Shaping a nanobody against a tRNA deaminase

A surface that mixes charged side chains, exposed backbone and small greasy patches poses a chemical problem: a binder must cover the nonpolar parts while compensating polar groups for the water they lose. Here that surface belongs to tRNA(adenine(34)) deaminase from Pseudomonadota. The structures are computed models, so every effect on binding is a prediction, not a measurement.

Target sequence: MASVLCPRRALGVQDHPQAIWYESALAMRRLAESWGDQPYGAVLVQGSAIIGNGPSRVVKNGNPDAHAEREAIRDAVATVGAEAVRGSVLYSTSRPCYTCERAAAKAGVARMYFGPALQDAGVPGGG

Starting nanobody: EVQLVESGGGLVKPGGSLRLSCAASGFTVSDYDMFWFRQAPGKEREFVSAIKRSGRLLYADSVKGRFTISRDNAKNSLYLQMNSLRAEDTAVYYCVTKTQRGRDVTFYWGQGTLVTVSS

Predicted complex (target, then binder):
């Protein structure tokens, strides 16, 4: 940060996390909760559009790997195709776990943010 | 050792009723969330119903109003009363519980009991 006071124009930079996407991840958490699932939600964003929605489906599908983050990626791949997912940004209601981070890296996700403070989980680790 | 043994499956006509039972051992059913899942041929396993350890009841939309989950803590058992059965209810039904460490979940499955709804 070059300054303690951020100019209004600097806050409009496309690479900054945006609260509206976290609000969408929170809506996915509420959907998962309505099914009695784990209270987690995520979305995948490309440019100015949500391309994948991920409510947790761990309980709904009886699949311990169906974390919200992975569900958002699966939905995005099914909706826009694997190549169009590359460069996207993940927003999650909680810190992505190790296996979710590996899945995001494999899909070519560029950045991850989590929680109401929009904490930066960074570029997903790849192997 | 955690064990879940389902019983009560069978052949029933559409509109009929069936009651599934699950005898649990190795843990106390009232201390854990308990579930019924089902799997139709060629399909993924799907959630049917849960009774949370708090007593809160949850149902998949496809079964609301027709199925009732319950438990009997004295018998350490879980039940599913299935009414107004339809052909799409045909599946192997599983009694399930889970343990959790942080975000990591382990499911424990019974062997399943087959329910066939057919004319």
């Amino acid at each position: 940060m070059a300054s303690v006071l951020c100019p209004r124009r600097a806050l409009g930079v496309q690479d900054h996390p945006q609260a509206i996407w976290y609000e969408s991840a929170l809506a996915m958490r509420r959907l998962a909760e309505s099914w009695g699932d784990q209270p987690y939600g995520a979305v995948l964003v490309q440019g100015s559009a949500i391309i994948g929605n991920g409510p947790s489906r761990v309980v709904k599908n009886g699949n311990p790997d169906a974390h919200a983050e992975r569900e958002a990626i699966r939905d995005a791949v099914a909706t826009v195709g694997a190549e169009a997912v590359r460069g996207s940004v993940l927003y999650s209601t909680s810190r992505p776990c190790y296996t979710c981070e590996r899945a995001a890296a494999k899909a070519g996700v560029a950045r991850m943010y989590f929680g109401p403070a929009l904490q930066d989980a960074g570029v997903p680790g790849g192997g | 050792e955690v064990q879940l043994v389902e019983s009560g499956g069978g052949l029933v006509k559409p509109g009929g009723s069936l009651r599934l039972s699950c005898a649990a051992s190795g843990f106390t059913v009232s201390d854990y969330d308990m579930f019924w899942f089902r799997q139709a041929p060629g399909k993924e396993r799907e959630f049917v119903s849960a009774i949370k350890r708090s007593g809160r009841l949850l149902y998949a939309d496809s079964v609301k109003g027709r199925f009732t989950i319950s438990r009997d803590n004295a018998k350490n058992s879980l039940y599913l009363q299935m009414n107004s059965l339809r052909a799409e209810d045909t599946a192997v039904y599983y009694c399930v519980t889970k343990t959790q460490r942080g975000r990591d979940v382990t499911f424990y499955w019974g062997q399943g009991t087959l329910v066939t709804v057919s004319s």

Numbering is sequential along each chain, not by an antibody scheme, and residues are the nanobody's unless assigned to the target. Each variant is built from and compared with the incumbent, the best design so far.

Consider histidine in place of Lys98 and isoleucine in place of Arg103, both in CDR3. Lys98 grazes target Gln38 and Val59. Arg103 rests on target Tyr40, forms a salt bridge with target Glu69, and hydrogen-bonds to the target's Ser94 and Arg95 backbone. Does the pair raise, lower or preserve predicted binding? It lowers it greatly, leaving no reliable pose. Losing arginine's polar network is a plausible cause, though either replacement could contribute.

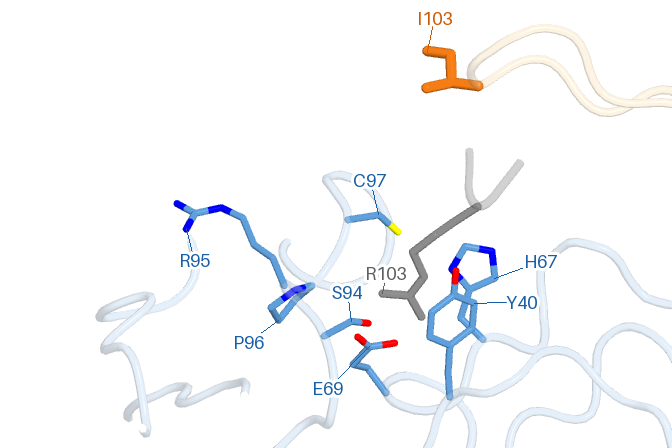
Isoleucine (orange) in place of Arg103 (gray), laid onto the earlier pose, with target residues including Tyr40 and Glu69 (blue). Each close-up shows one of several predicted models, with close polar atoms joined by dashes; some don't hold up in repeat predictions, and the text doesn't count them.

What happens with aspartate in place of CDR2's Ser54, which has no steady contact, and valine in place of Lys98, beside target Gln38 and Val59? Predicted binding drops sharply, and no dependable pose emerges. The sparse original contacts do not explain why.

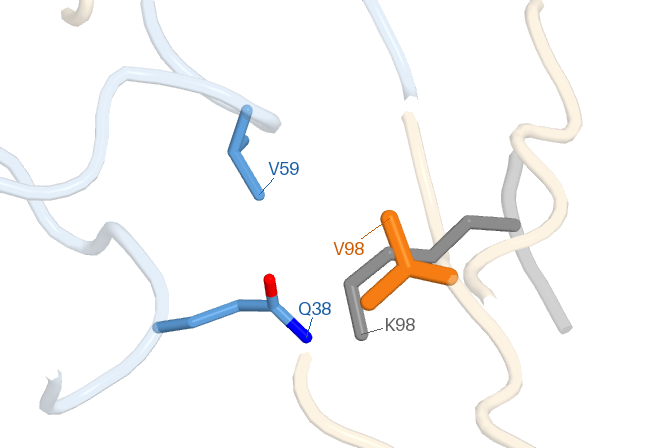
Valine in place of Lys98, with target Gln38 and Val59.

Leu58, in CDR2, lies against target Gly36, while Lys98 skims target Gln38 and Val59. What does tyrosine in place of each do? It greatly improves predicted binding, and this variant becomes the incumbent. Tyr58 spreads across target Ser34, Trp35 and Gly36, Tyr98 hydrogen-bonds to target Gln38, and Lys52 gains a hydrogen bond to the target's Gly36 backbone. Broader packing and new polar bonds probably help, but neither tyrosine can take sole credit.

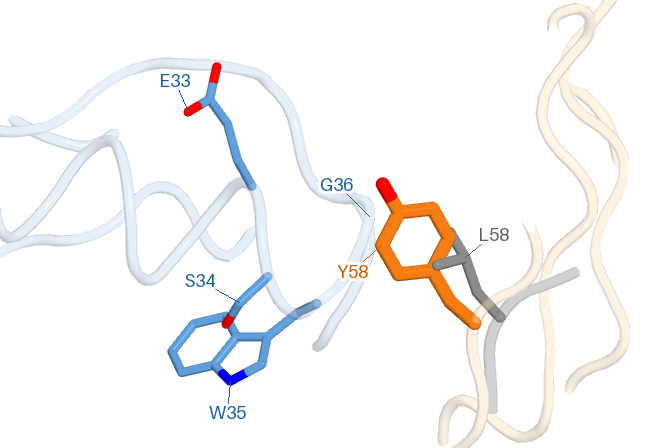
Tyrosine in place of Leu58, with target Glu33 through Gly36.

Tyr58 now covers target Ser34 through Gly36, and CDR3's Gln100 brushes target Gln38. How does complex formation respond to leucine in place of Tyr58 and glutamate in place of Gln100? It is predicted to be strongly disfavoured, with no settled pose. Lost ring packing, the added negative charge, or both may be responsible.

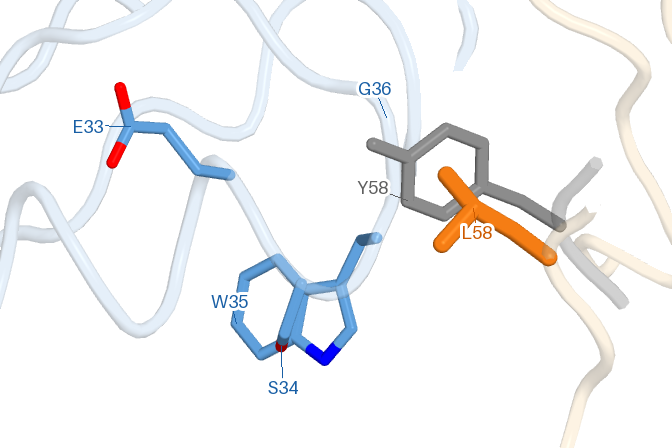
Leucine in place of Tyr58, with target Glu33 through Gly36.

Phe107, in CDR3, nestles against target Val58, Gly62, Asn63 and Pro64. Is a variant with tyrosine in its place a poorer binder than the incumbent? Yes, it is predicted to be far poorer, and it cannot be placed reliably. The only addition is a hydroxyl, suggesting that this patch lacks room or a partner for it.

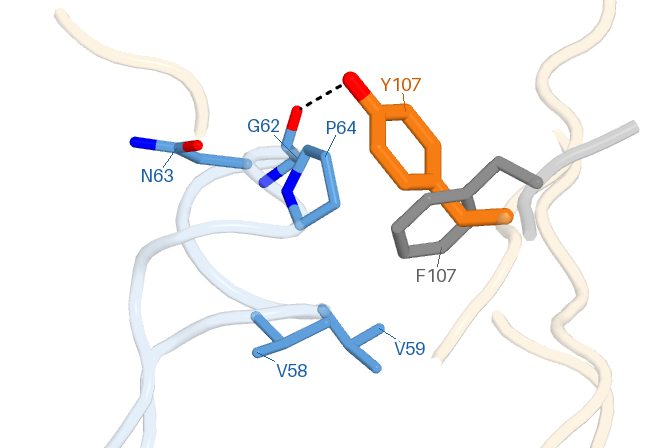
Tyrosine in place of Phe107, with target Val58, Val59 and Gly62 through Pro64.

Consider asparagine in place of Lys52 and methionine in place of Tyr98, which hydrogen-bond to the target's Gly36 backbone and Gln38, respectively. Does predicted binding rise, fall or hold? It falls. Asn52 makes no steady contact, while Met98 leans on target Val59. That nonpolar contact apparently cannot repay the lost hydrogen bonds.

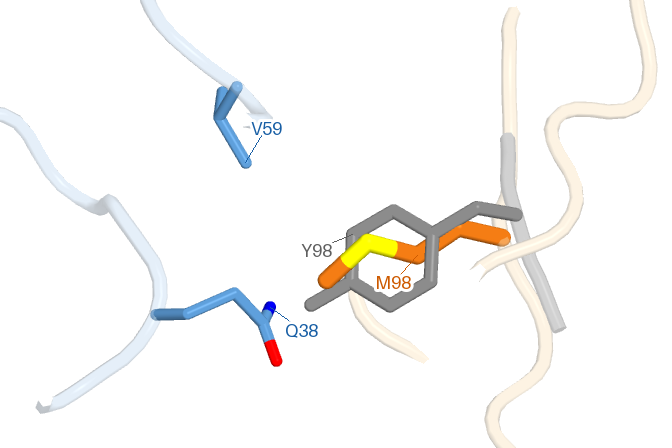
Methionine in place of Tyr98, with target Gln38 and Val59.

What happens with aspartate in place of Tyr58, which covers target Ser34 through Gly36, and asparagine in place of Gln100, at the edge of target Gln38? Computed binding goes down steeply, with no trustworthy pose. A short, charged aspartate is probably a poor substitute for a broad ring, although Asn100 may also matter.

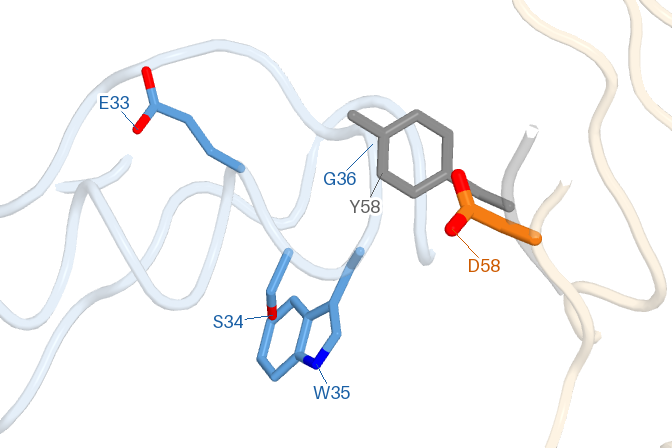
Aspartate in place of Tyr58, with target Glu33 through Gly36.

In the incumbent, Arg103 meets target Tyr40, Glu69 and Arg95, and its backbone hydrogen-bonds to target His67. What does leucine in its place do? It severely impairs predicted binding, and no clear pose remains. This lone replacement shows the arginine's importance, probably because leucine's side chain can neither pair with glutamate nor donate hydrogen bonds.

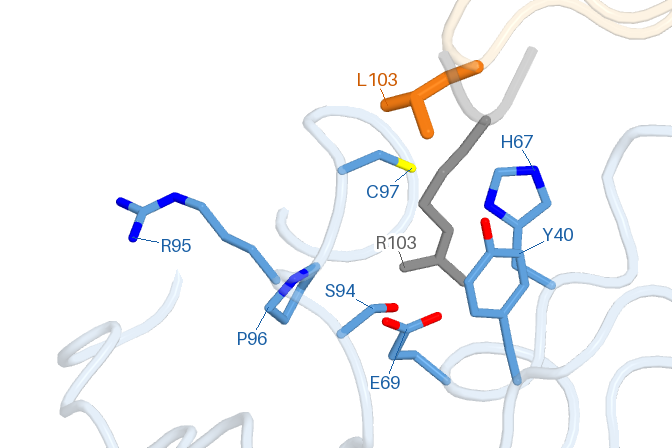
Leucine in place of Arg103, with target Tyr40, His67, Glu69 and Arg95.

How does complex formation fare with tyrosine in place of Gln100, beside target Gln38, and phenylalanine in place of Arg103, the partner of target Glu69? It is predicted to be heavily disfavoured, without a credible pose. A flat ring seems unable to stand in for arginine's charge, though Tyr100's share is unknown.

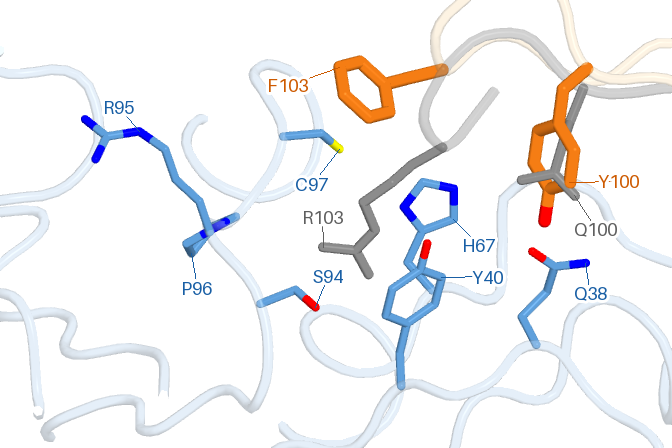
Phenylalanine in place of Arg103 and tyrosine in place of Gln100, laid onto the earlier pose, with target Gln38, Tyr40 and His67.

Tyr58 and Phe107 cover the patches around target Trp35 and Pro64, respectively. Is a variant with serine in place of Tyr58 and isoleucine in place of Phe107 a poorer binder? Yes, it is predicted to be much poorer, and its placement is uncertain. Removing both rings probably sacrifices too much packing surface.

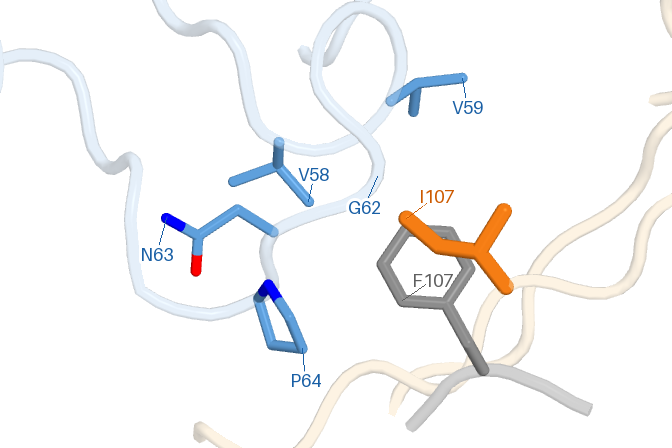
Isoleucine in place of Phe107, with target Val58, Val59 and Gly62 through Pro64.

Consider leucine in place of CDR1's Met34, which has no steady target contact, and threonine in place of Gln100, which grazes target Gln38. Does this raise, lower or preserve predicted binding? It raises it, and both replacements are carried forward. Leu34 still makes no steady contact, Thr100 still only grazes target Gln38, and framework Phe47 stops packing against target Lys60. These contacts do not explain the gain.

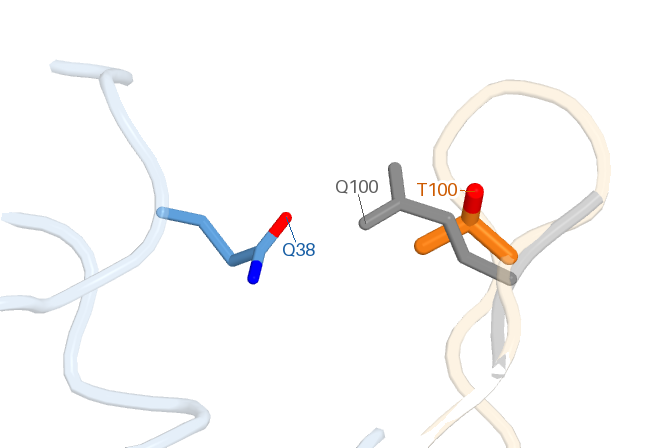
Threonine in place of Gln100, with target Gln38.

What happens with glutamine in place of Tyr58, which lies on target Ser34 through Gly36, and histidine in place of Arg103, which pairs with target Glu69? Modelled binding falls a long way, with no convincing pose. Histidine is shorter than arginine and mostly neutral, and glutamine has no ring, so both sites may suffer.

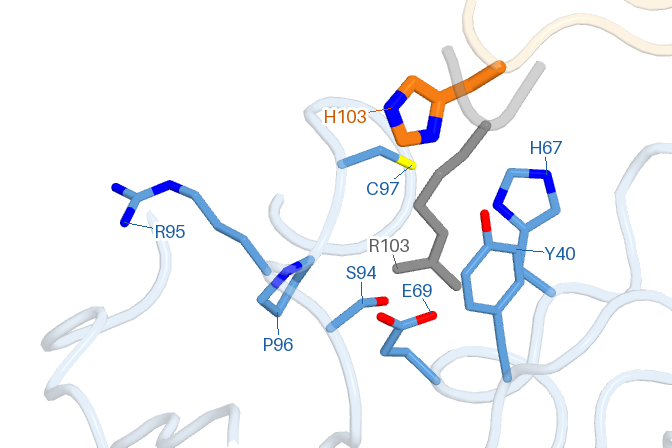
Histidine in place of Arg103, with target Tyr40, His67, Glu69 and Arg95.

Asp33, in CDR1, has no lasting contact with the target. What does asparagine in its place do? It impairs predicted binding. Asn33 likewise finds no partner, although framework Phe37 and Phe47 gain packing against target Val59 and Lys60, respectively. The contacts leave this loss unexplained.

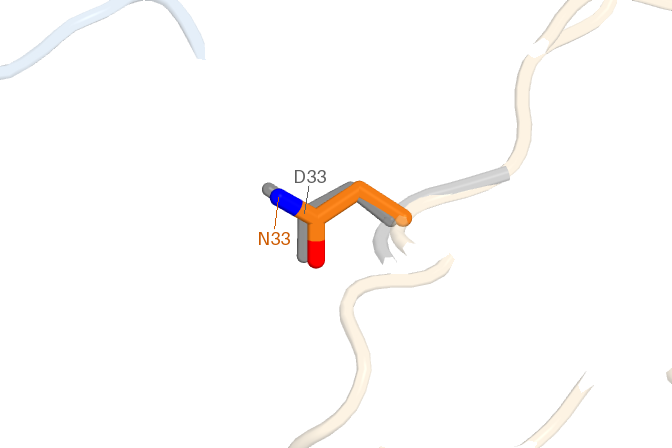
Asparagine in place of Asp33, with no target residue close enough to draw.

In CDR3, Thr100 brushes target Gln38, and Val105 sits against target Gln38 and Val58. How does complex formation respond to histidine in place of Thr100 and methionine in place of Val105? It is predicted to be strongly disfavoured, and no firm pose is found. Both newcomers are larger, so crowding is one possibility.

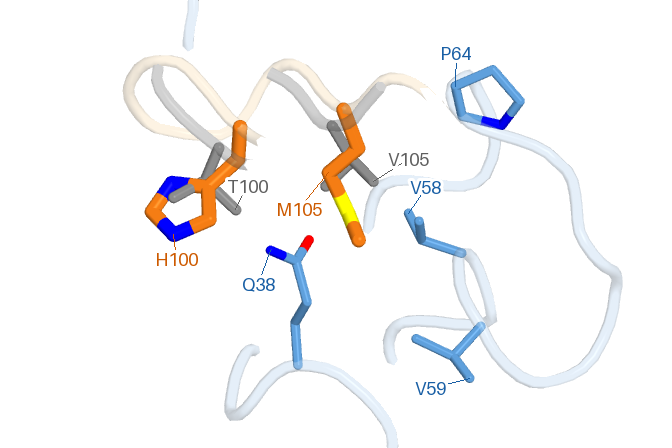
Methionine in place of Val105 and histidine in place of Thr100, with target Gln38, Val58, Val59 and Pro64.

Tyr98 hydrogen-bonds to target Gln38, and Arg103 engages target Tyr40, His67, Glu69 and Arg95. Is a variant with leucine in place of Tyr98 and tyrosine in place of Arg103 a poorer binder? Yes, by a wide predicted margin. Leu98 only skims target Gln38 and Val59, Tyr103 rests on target Cys97, and Val105 gains contact with target Pro64. The new packing seems a poor trade for the polar bonds.

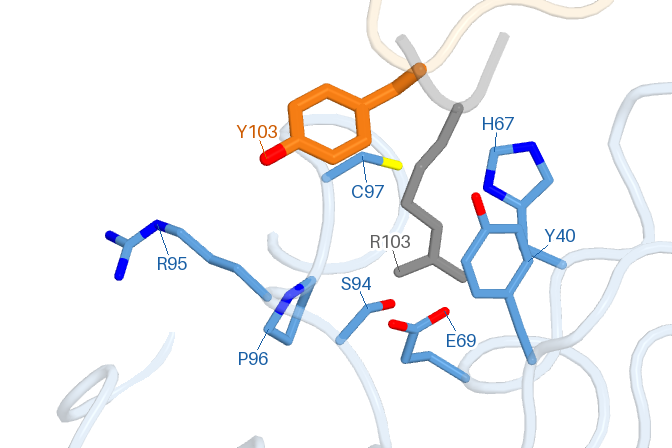
Tyrosine in place of Arg103, with target Tyr40, Glu69 and Cys97.

Consider arginine in place of Lys52 and phenylalanine in place of Tyr98, the hydrogen-bond partners of target Gly36 and Gln38. Does predicted binding rise, fall or hold? It falls sharply. Arg52 merely grazes target Gly36 and Asp37, Phe98 lies against target Gln38 and Val59, and Phe47 loses its packing against target Val59. Both hydrogen bonds vanish, which probably makes these conservative replacements costly.

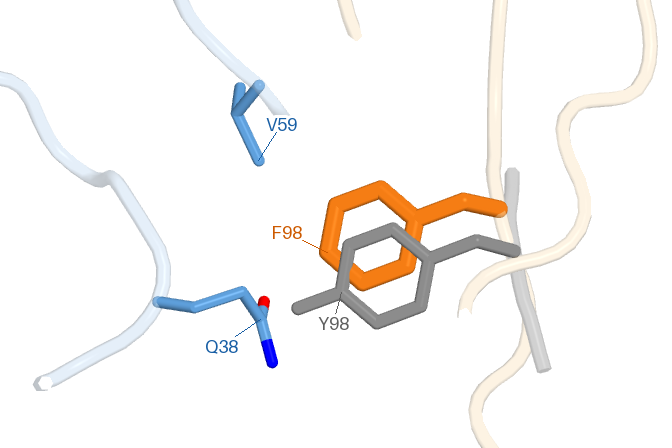
Phenylalanine in place of Tyr98, with target Gln38 and Val59.

What happens with isoleucine in place of CDR1's Phe35, which presses on target Val59? Predicted binding goes up, and the replacement is kept. Ile35 only brushes target Val59, and Phe47 loses its packing there, but Tyr98 now rests on that valine and Phe37 gains contact with target Asn61. The smaller side chain may let its neighbours settle more favourably.

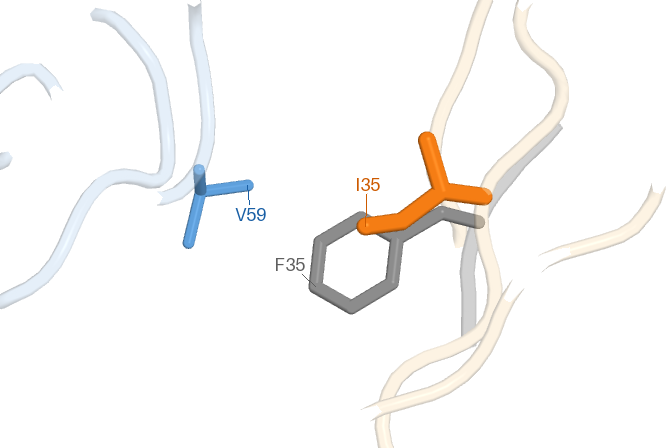
Isoleucine in place of Phe35, with target Val59.

This last variant is the best overall, carrying Leu34, Ile35, Tyr58, Tyr98 and Thr100. It is predicted to bind far better than the start, through a confidently modelled interface.

Final nanobody: EVQLVESGGGLVKPGGSLRLSCAASGFTVSDYDLIWFRQAPGKEREFVSAIKRSGRLYYADSVKGRFTISRDNAKNSLYLQMNSLRAEDTAVYYCVTYTTRGRDVTFYWGQGTLVTVSS

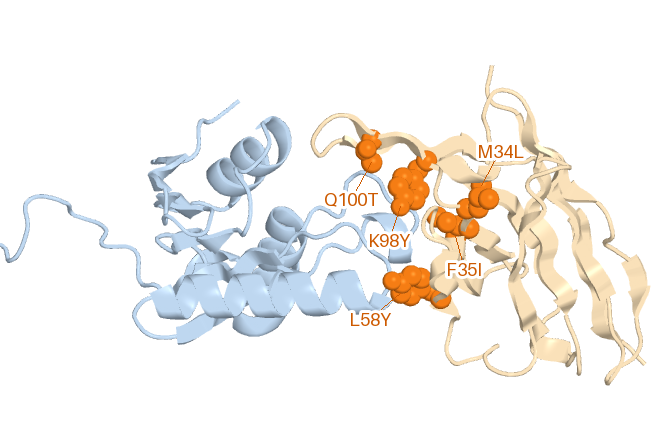
The final complex, with the target pale blue, the nanobody pale orange and side chains that differ from the start as orange spheres.

The predictions favour arginine at position 103 to pair with target Glu69, phenylalanine at 107 for the patch around target Pro64, and tyrosine at 58 across target Ser34 through Gly36. On evidence from paired replacements, they also favour Lys52 for the target's Gly36 backbone, Tyr98 beside target Val59, and a compact Val105. Framework Phe37 and Arg45 complete the interface around target Gly62, through packing and a hydrogen bond respectively. At the margins, isoleucine is preferred to phenylalanine at 35, and aspartate to asparagine at 33. The predictions argue against removing the charge at 103, adding a hydroxyl at 107, shrinking the side chain at 58, or trading polar bonds for packing alone.